# Side-chain replacements in a minibinder against a LysR family regulator

The target was a LysR family transcriptional regulator from Gammaproteobacteria.

Target sequence: TFESAARLGSFKAAAEEMNVTPTAVSHQIRSLEDWLGAPLFERLGRGVRLSEGGERLQHSMHGALLEISRGVEALRPVQHADSL

Starting binder: SALRERLRGFVAVMFILAREIGEDDPRRARRALAEQFELLEALADPALRARARRRARRFARGSGPITSDELSRSYRLALRIADAFADELERRSQ

Modelled complex:
């Protein structure tokens, strides 16, 4: 089970270094976790690491975003009708 | 928008992870961020692509601890790219 104190501490420290509010970071992470139905972090000592679900997300998102990006690029308008 | 928030969440997850890794292993943290910016380069519109590529290369070359200034500047650029990509996808879906 994820420790609330370790999670909050890590998010706060990261938020300060990233120059954003801890609330914004926490909301963004929780929104993603709710959508996925799984926690993305688990406790490691006094900090956190990716959970198994977080590691799967990292791998899946990397590939999916690249494929979407390639698809978006392929759909860019072309002045010539050669591709039709 | 939901897509914007989800992509921002993904970026936040990767940056938190890199920070946690970097407490013990700065080189591994830098590699993680370099990979993140390689992905962001692919997502970036032309105006931001060169900046994403330069950031990826800077992280890949470095070996020392990531400074707070470097982390905050990188996060700001990452969010800008992610937001623009999400907005592009939503515009095309309308």
């Amino acid at each position: 089970t994820f420790e609330s104190a370790a999670r909050l501490g890590s998010f706060k420290a990261a938020a300060e270094e990233m120059n954003v509010t801890p609330t914004a970071v926490s909301h963004q992470i929780r929104s993603l976790e709710d959508w996925l139905g799984a926690p993305l972090f688990e406790r490691l000592g006094r900090g956190v690491r990716l959970s198994e679900g977080g590691e799967r997300l990292q791998h899946s998102m990397h590939g999916a975003l690249l494929e979407i990006s390639r698809g978006v690029e392929a759909l860019r308008p072309v002045q010539h009708a050669d591709s039709l | 928008s939901a897509l914007r928030e989800r992509l921002r969440g993904f970026v936040a997850v990767m940056f938190i992870l890199a920070r946690e890794i970097g407490e013990d292993d700065p080189r591994r943290a830098r590699r993680a961020l370099a990979e993140q910016f390689e992905l962001l380069e692919a997502l970036a519109d032309p105006a931001l692509r060169a900046r994403a590529r330069r950031r990826a290369r800077r992280f890949a070359r470095g070996s020392g601890p990531i400074t707070s200034d470097e982390l905050s500047r990188s996060y700001r650029l990452a969010l800008r790219i992610a937001d623009a990509f999400a907005d592009e996808l939503e515009r095309r879906s309308q």

All structures and binding outcomes here were computed predictions, not measurements.

## 1. L39S

L39S, in binder helix 2, was disfavored by the calculation relative to the starting design. Leucine had rested against target His62, Leu65 and Leu66, whereas serine only hydrogen-bonded to His62. That bond probably could not repay the loss of hydrophobic cover over the target's leucines.

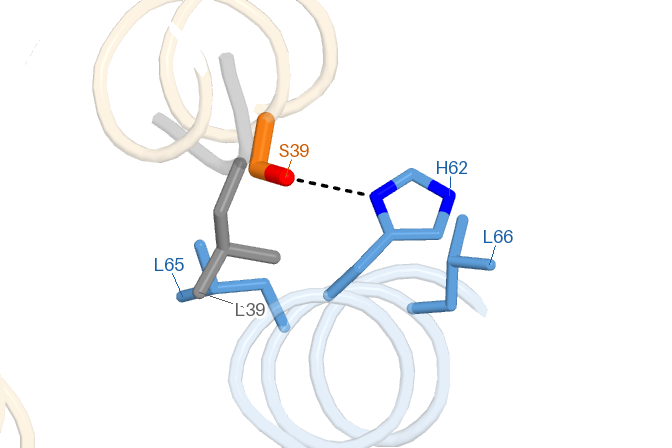
L39S beside target His62, Leu65 and Leu66, with the old side chain gray, the new one orange and target residues blue. The close-ups each come from a single predicted structure, whose polar contacts are dashed; a bond that most other predictions lack is treated as absent in the text.

## 2. F85L

The calculation disfavored F85L, in helix 4. The phenyl ring had lain against target Ile68 and Ser69, but leucine merely grazed target Leu65, apparently too small to span the same surface.

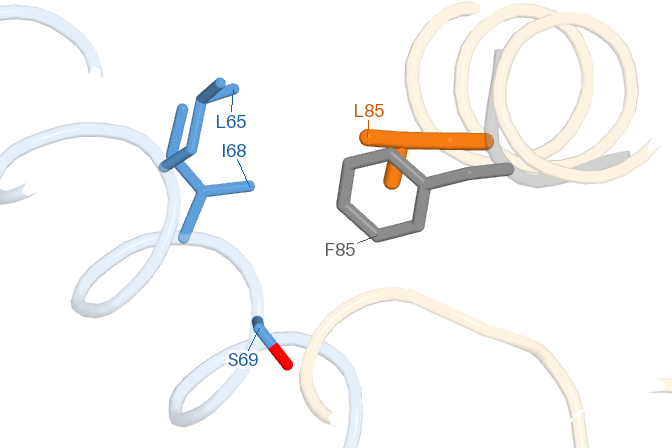
F85L with target Leu65, Ile68 and Ser69.

## 3. M14V

M14V, in helix 1, was favored and became the running best. Methionine had leaned on target Gln58, which valine hardly reached. However, binder Phe10 and Val13 now met Gln58, although binder Ala12 lost target Ile29. The shorter side chain may have let its neighbors settle closer.

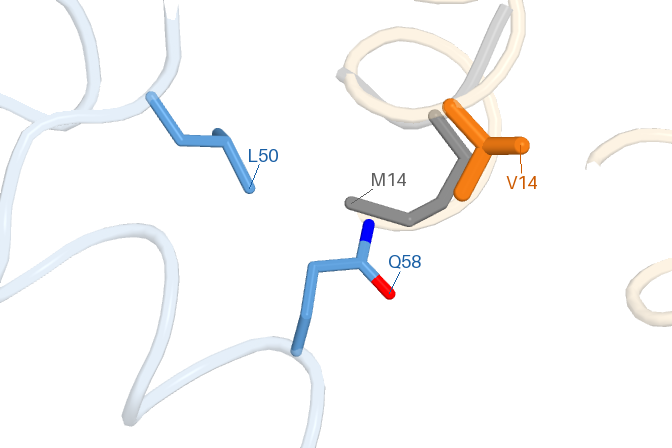
M14V with target Leu50 and Gln58.

## 4. R6M

The calculation was indifferent to R6M in helix 1, so arginine stayed. Methionine preserved the contact with target Trp35 and added target Met61. Arginine's aliphatic stem may already have supplied enough nonpolar surface.

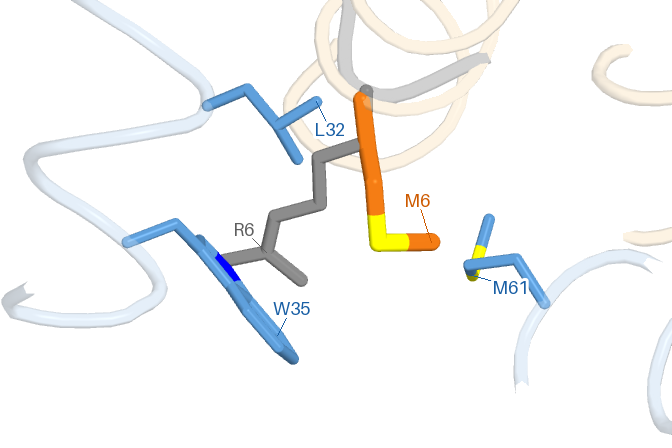
R6M near target Leu32, Trp35 and Met61.

## 5. F15M

F15M, in helix 1, was strongly disfavored. Both side chains touched target Met18, but with methionine, binder Glu20 lost its hydrogen bonds to target Ser10 and the Val48 backbone, and binder Val13 left target Gln58. The rigid ring may have held the helix in position for those interactions.

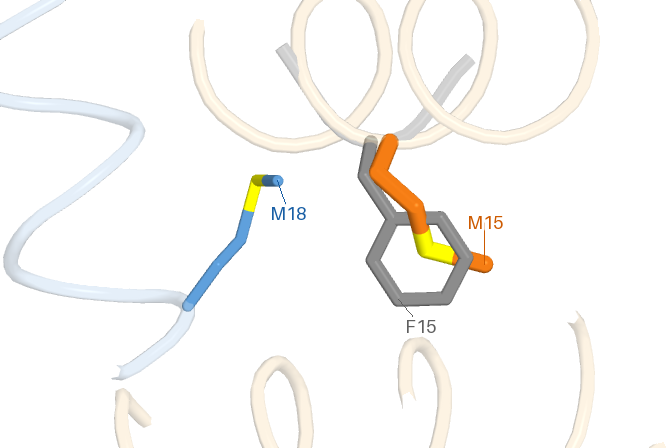
F15M beside target Met18.

## 6. L89I

L89I, in helix 4, came out about level with the running best and was not kept. Either isomer contacted target Ile68, suggesting that branching mattered little at this hydrophobic spot.

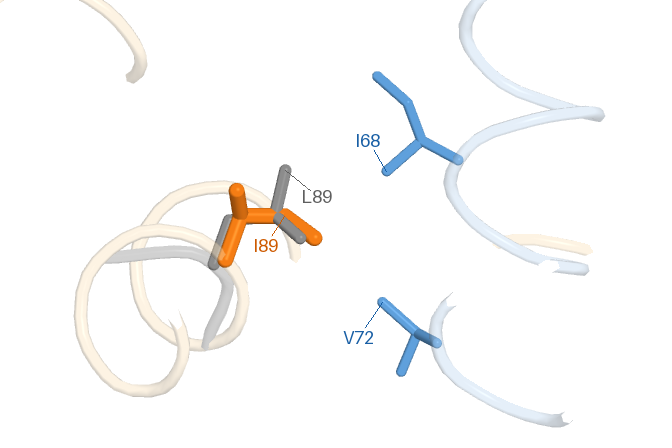
L89I with target Ile68 and Val72.

## 7. L71M

The calculation favored L71M in helix 4, which joined Val14 in the running best. Leucine had touched target Glu17 and Met18. Methionine retained only Glu17 in this model, but binder Ser72 gained a backbone-to-backbone hydrogen bond with that residue. A flexible, unbranched side chain perhaps allowed the main chains to approach.

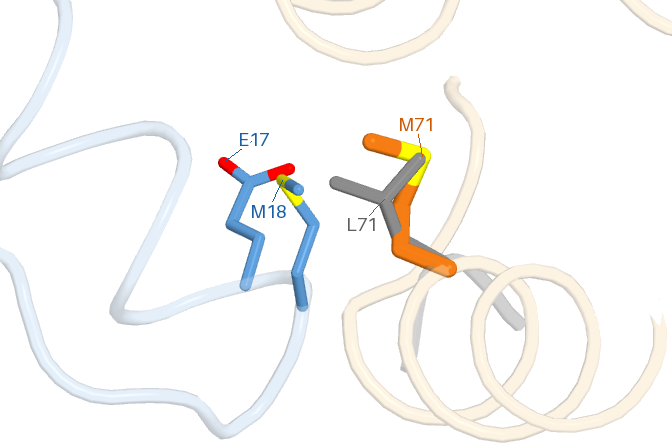
L71M with target Glu17 and Met18.

## 8. E20P

E20P, in helix 1, was heavily disfavored. Glutamate had hydrogen-bonded to target Ser10 and the Val48 backbone while also lying against Val48; proline only brushed that valine. Losing the bonds is a likely cause, possibly compounded by proline's tendency to distort helices.

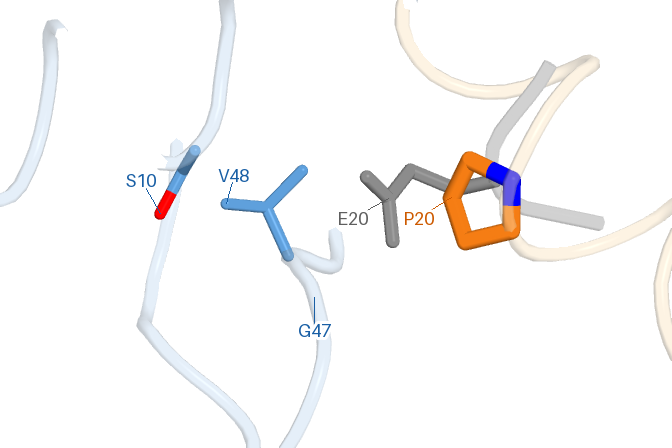
E20P near target Ser10, Gly47 and Val48.

## 9. L39S

Repeated on the current running best, L39S was strongly disfavored. Serine touched and hydrogen-bonded to target His62 but again gave up Leu65 and Leu66, and binder Leu7 also lost target Leu65. Both attempts pointed to a need for nonpolar bulk here.

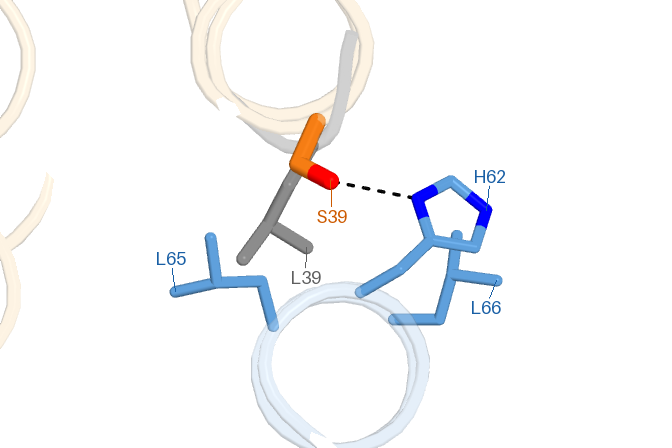
L39S with target His62, Leu65 and Leu66.

## 10. V14Q+I16V

V14Q+I16V, both in helix 1, was favored and carried forward alongside Met71. Where valine had scarcely reached target Gln58, glutamine lay against it and formed a hydrogen bond, a natural pairing of amides. Binder Val16 kept isoleucine's contacts with target Phe11, Ala14 and Phe41 but released Val25 and Ile29, while binder Ala12 and Val13 picked up Ile29. The gain could have come from the new bond, the rearranged packing or both, since neither replacement was tested alone.

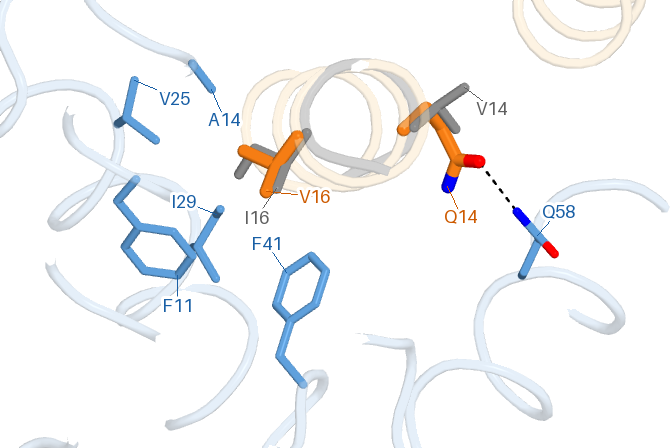
V14Q+I16V with target Phe11, Ala14, Val25, Ile29, Phe41 and Gln58.

## 11. R6Y+S68R

R6Y+S68R was neither favored nor disfavored, and the running best stood. Tyrosine kept the contacts with target Leu32 and Trp35 but lacked arginine's hydrogen bond to target Ser31. In helix 4, binder Ser68 had bonded to the target's Glu17 backbone; Arg68 bonded to the Glu16 backbone instead while touching Glu17. The replacements may each have been neutral or may have offset one another.

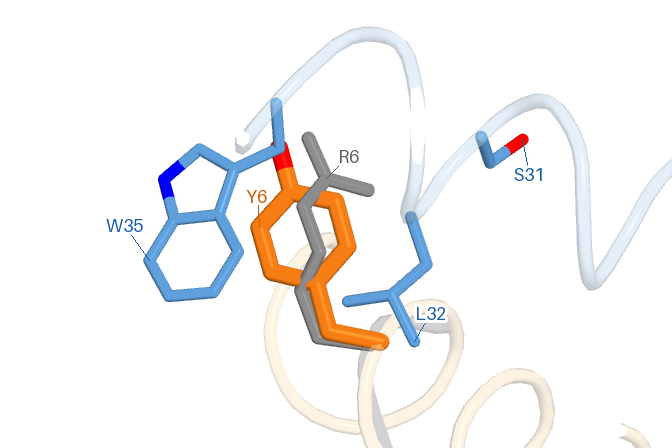
R6Y with target Ser31, Leu32 and Trp35.

## 12. V16L

The calculation strongly disfavored V16L. Leucine retained target Phe11 and Phe41 and reached Val25 and Ile29, but lost Ala14, and binder Ser68 lost its bond to target Glu17. Because isoleucine and valine had both been accommodated, this hydrophobic site may prefer a beta-branched shape.

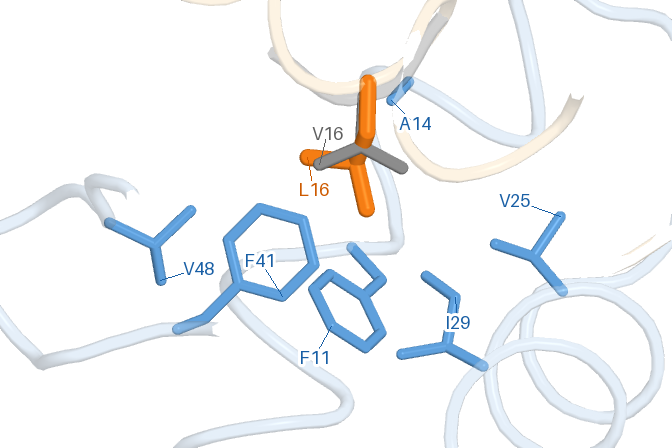
V16L among target Phe11, Ala14, Val25, Ile29, Phe41 and Val48.

## 13. V13A+Q14L

V13A+Q14L, in helix 1, was disfavored. Alanine still met target Ile29 and Phe41, though with less nonpolar surface to offer, and leucine touched target Gln58 without being able to hydrogen-bond to it. Binder Phe10 also traded target Leu65 for Gln58. Either replacement could have been responsible.

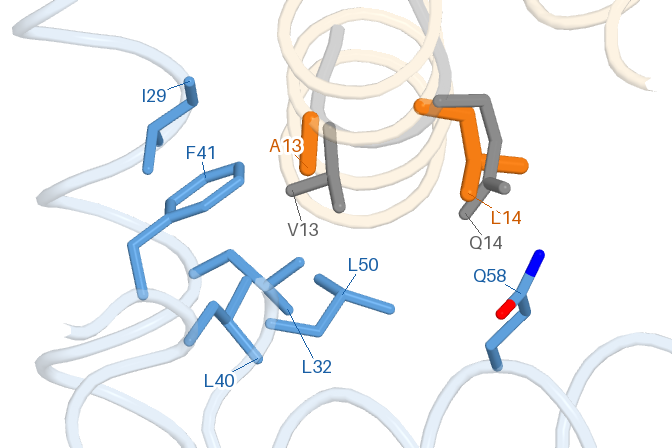
V13A+Q14L with target Ile29, Leu32, Leu40, Phe41, Leu50 and Gln58.

## 14. L7M

L7M, in helix 1, made no appreciable difference to the calculation and was dropped. Methionine took over leucine's contact with target Leu65, consistent with a position that accepts either medium-sized hydrophobic residue.

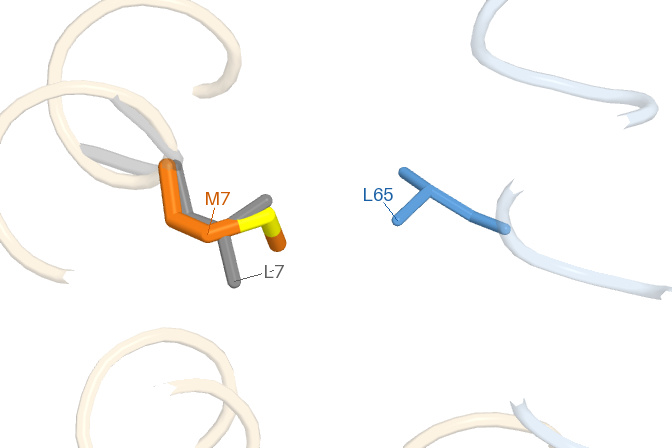
L7M beside target Leu65.

## 15. R54S

With R54S, in helix 3, the result was essentially unchanged, and arginine was retained. Neither residue made a persistent contact with the target, which probably explains the tolerance.

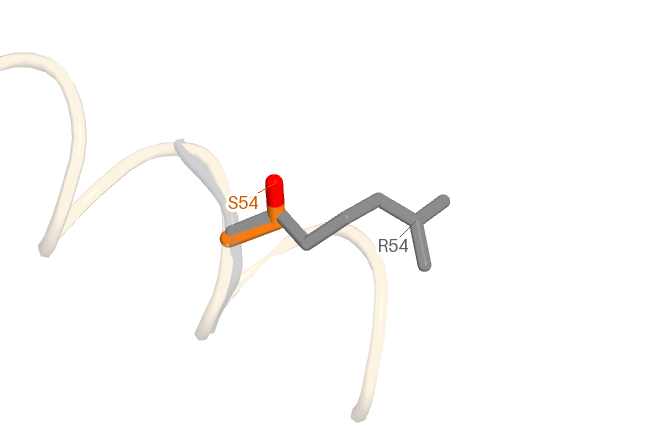
R54S, with no target residue near enough to be drawn.

## 16. E20F

E20F was disfavored by a wide margin. The ring sat against target Ser10 and Val48 but could not reproduce glutamate's hydrogen bonds, and binder Arg8 and Arg19 lost target Gln28 and Ala13, respectively. Together with E20P, this suggested that the site needs a hydrogen-bond acceptor and that filling the space is insufficient.

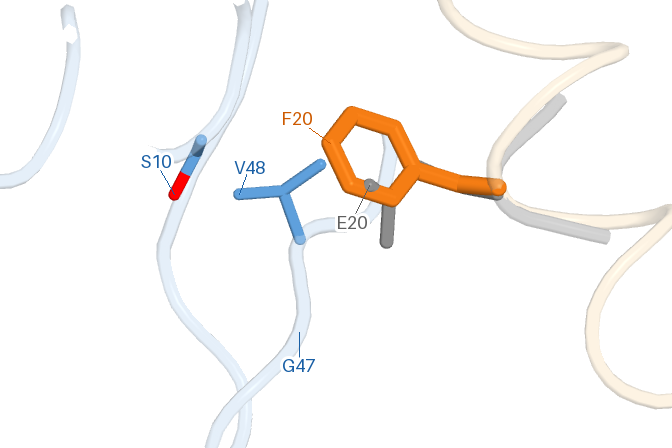
E20F near target Ser10, Gly47 and Val48.

## 17. R8Y

The calculation showed no real preference for R8Y in helix 1, and it was not adopted. Tyrosine lay against target Gln28 as arginine had. Binder Glu5 gained a hydrogen bond to target Ser31, without evident benefit.

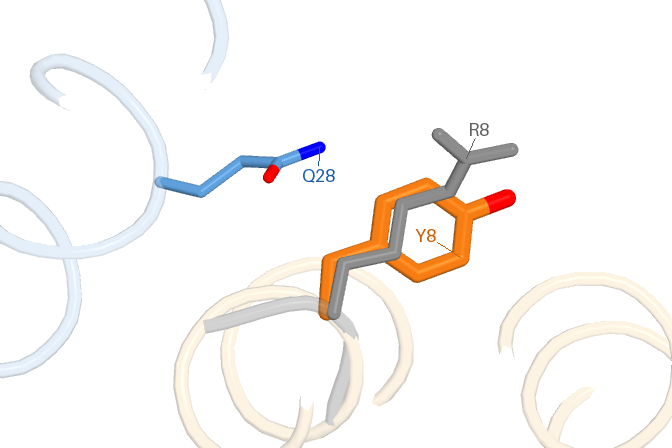
R8Y beside target Gln28.

## 18. G9K

G9K, in helix 1, was sharply disfavored. Glycine had only skimmed target Gln28, Ile29 and Leu32. Lysine pressed against target Gln28, Ser31 and Leu32, while binder Arg6, Arg8 and Ala12 lost target Leu32, Gln28 and Ile29, respectively. The long side chain probably wedged apart closely fitted helices.

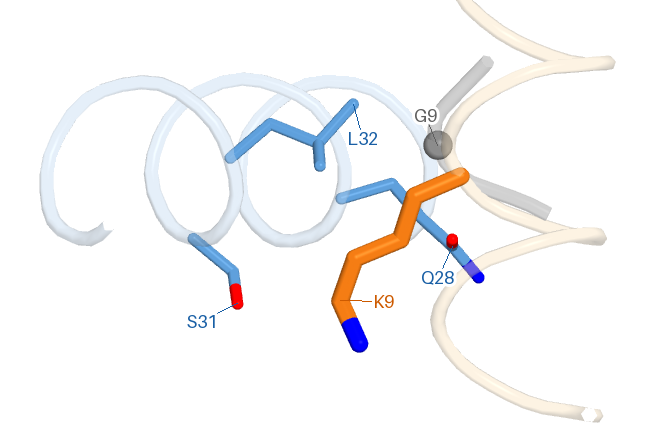
G9K with target Gln28, Ser31 and Leu32.

## 19. S72D+R92K

The calculation strongly disfavored S72D+R92K, both in helix 4. Aspartate kept serine's backbone bond to target Glu17 and its contact with Met18, and added Asn19. Lysine touched target Val72 and no longer sat close to the like-charged target Arg76. Elsewhere, binder Arg6 lost target Leu32, and binder Ser68 lost its bond to Glu17. Repulsion between aspartate and Glu17 is plausible, but the replacements were not tested separately.

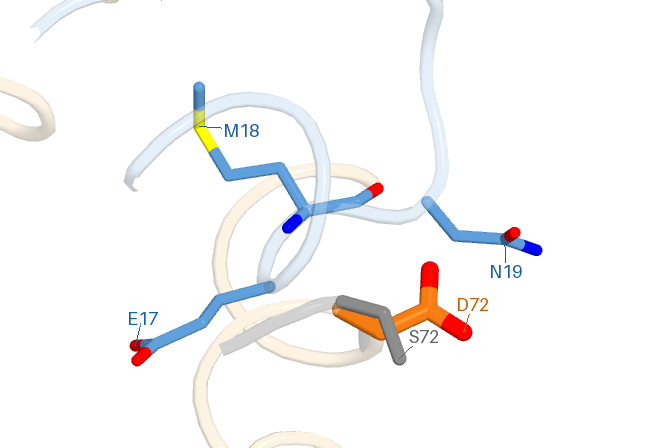
S72D with target Glu17, Met18 and Asn19.

## What the predictions favor

Design 10 was the overall best, strongly favored over the start and with a confidently predicted interface. Relative to the starting binder, it carried M14Q+I16V+L71M.

Final binder: SALRERLRGFVAVQFVLAREIGEDDPRRARRALAEQFELLEALADPALRARARRRARRFARGSGPITSDEMSRSYRLALRIADAFADELERRSQ

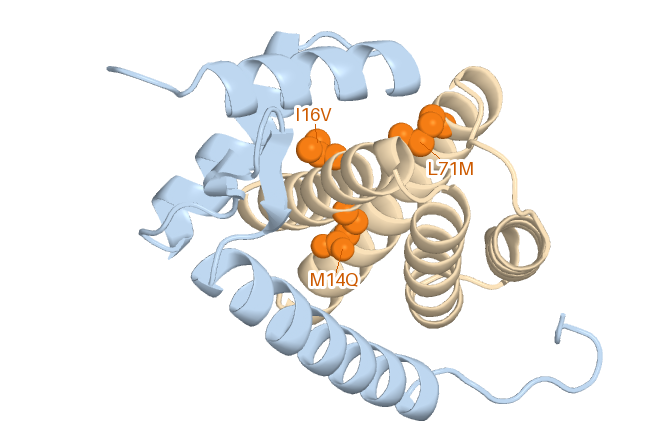
The final complex, with the target pale blue, the binder pale orange and side chains that differ from the start as orange spheres.

Binder helix 1 carried much of the modelled interface. There, the predictions favored tiny Gly9 where the helices met, aromatic Phe15 against target Met18, a beta-branched residue at position 16 beside target Phe11 and Phe41, and Glu20 bonding to target Ser10 and the Val48 backbone. Binder Val13 and hydrogen-bonding Gln14 were preferred as a pair over alanine and leucine.

On the other helices, the predictions favored hydrophobic bulk at binder Leu39 and Phe85, covering the target helix around Leu65 and Ile68, and flexible Met71 beside target Glu17. Binder positions 6, 7, 8, 54 and 89 tolerated the single replacements tried without gaining from them.

For predicted binding, the changes to avoid were shrinking binder residues 39 or 85, removing the ring at 15, placing leucine at 16 or lysine at 9, giving up the hydrogen bonds at 20, and combining Asp72 with Lys92.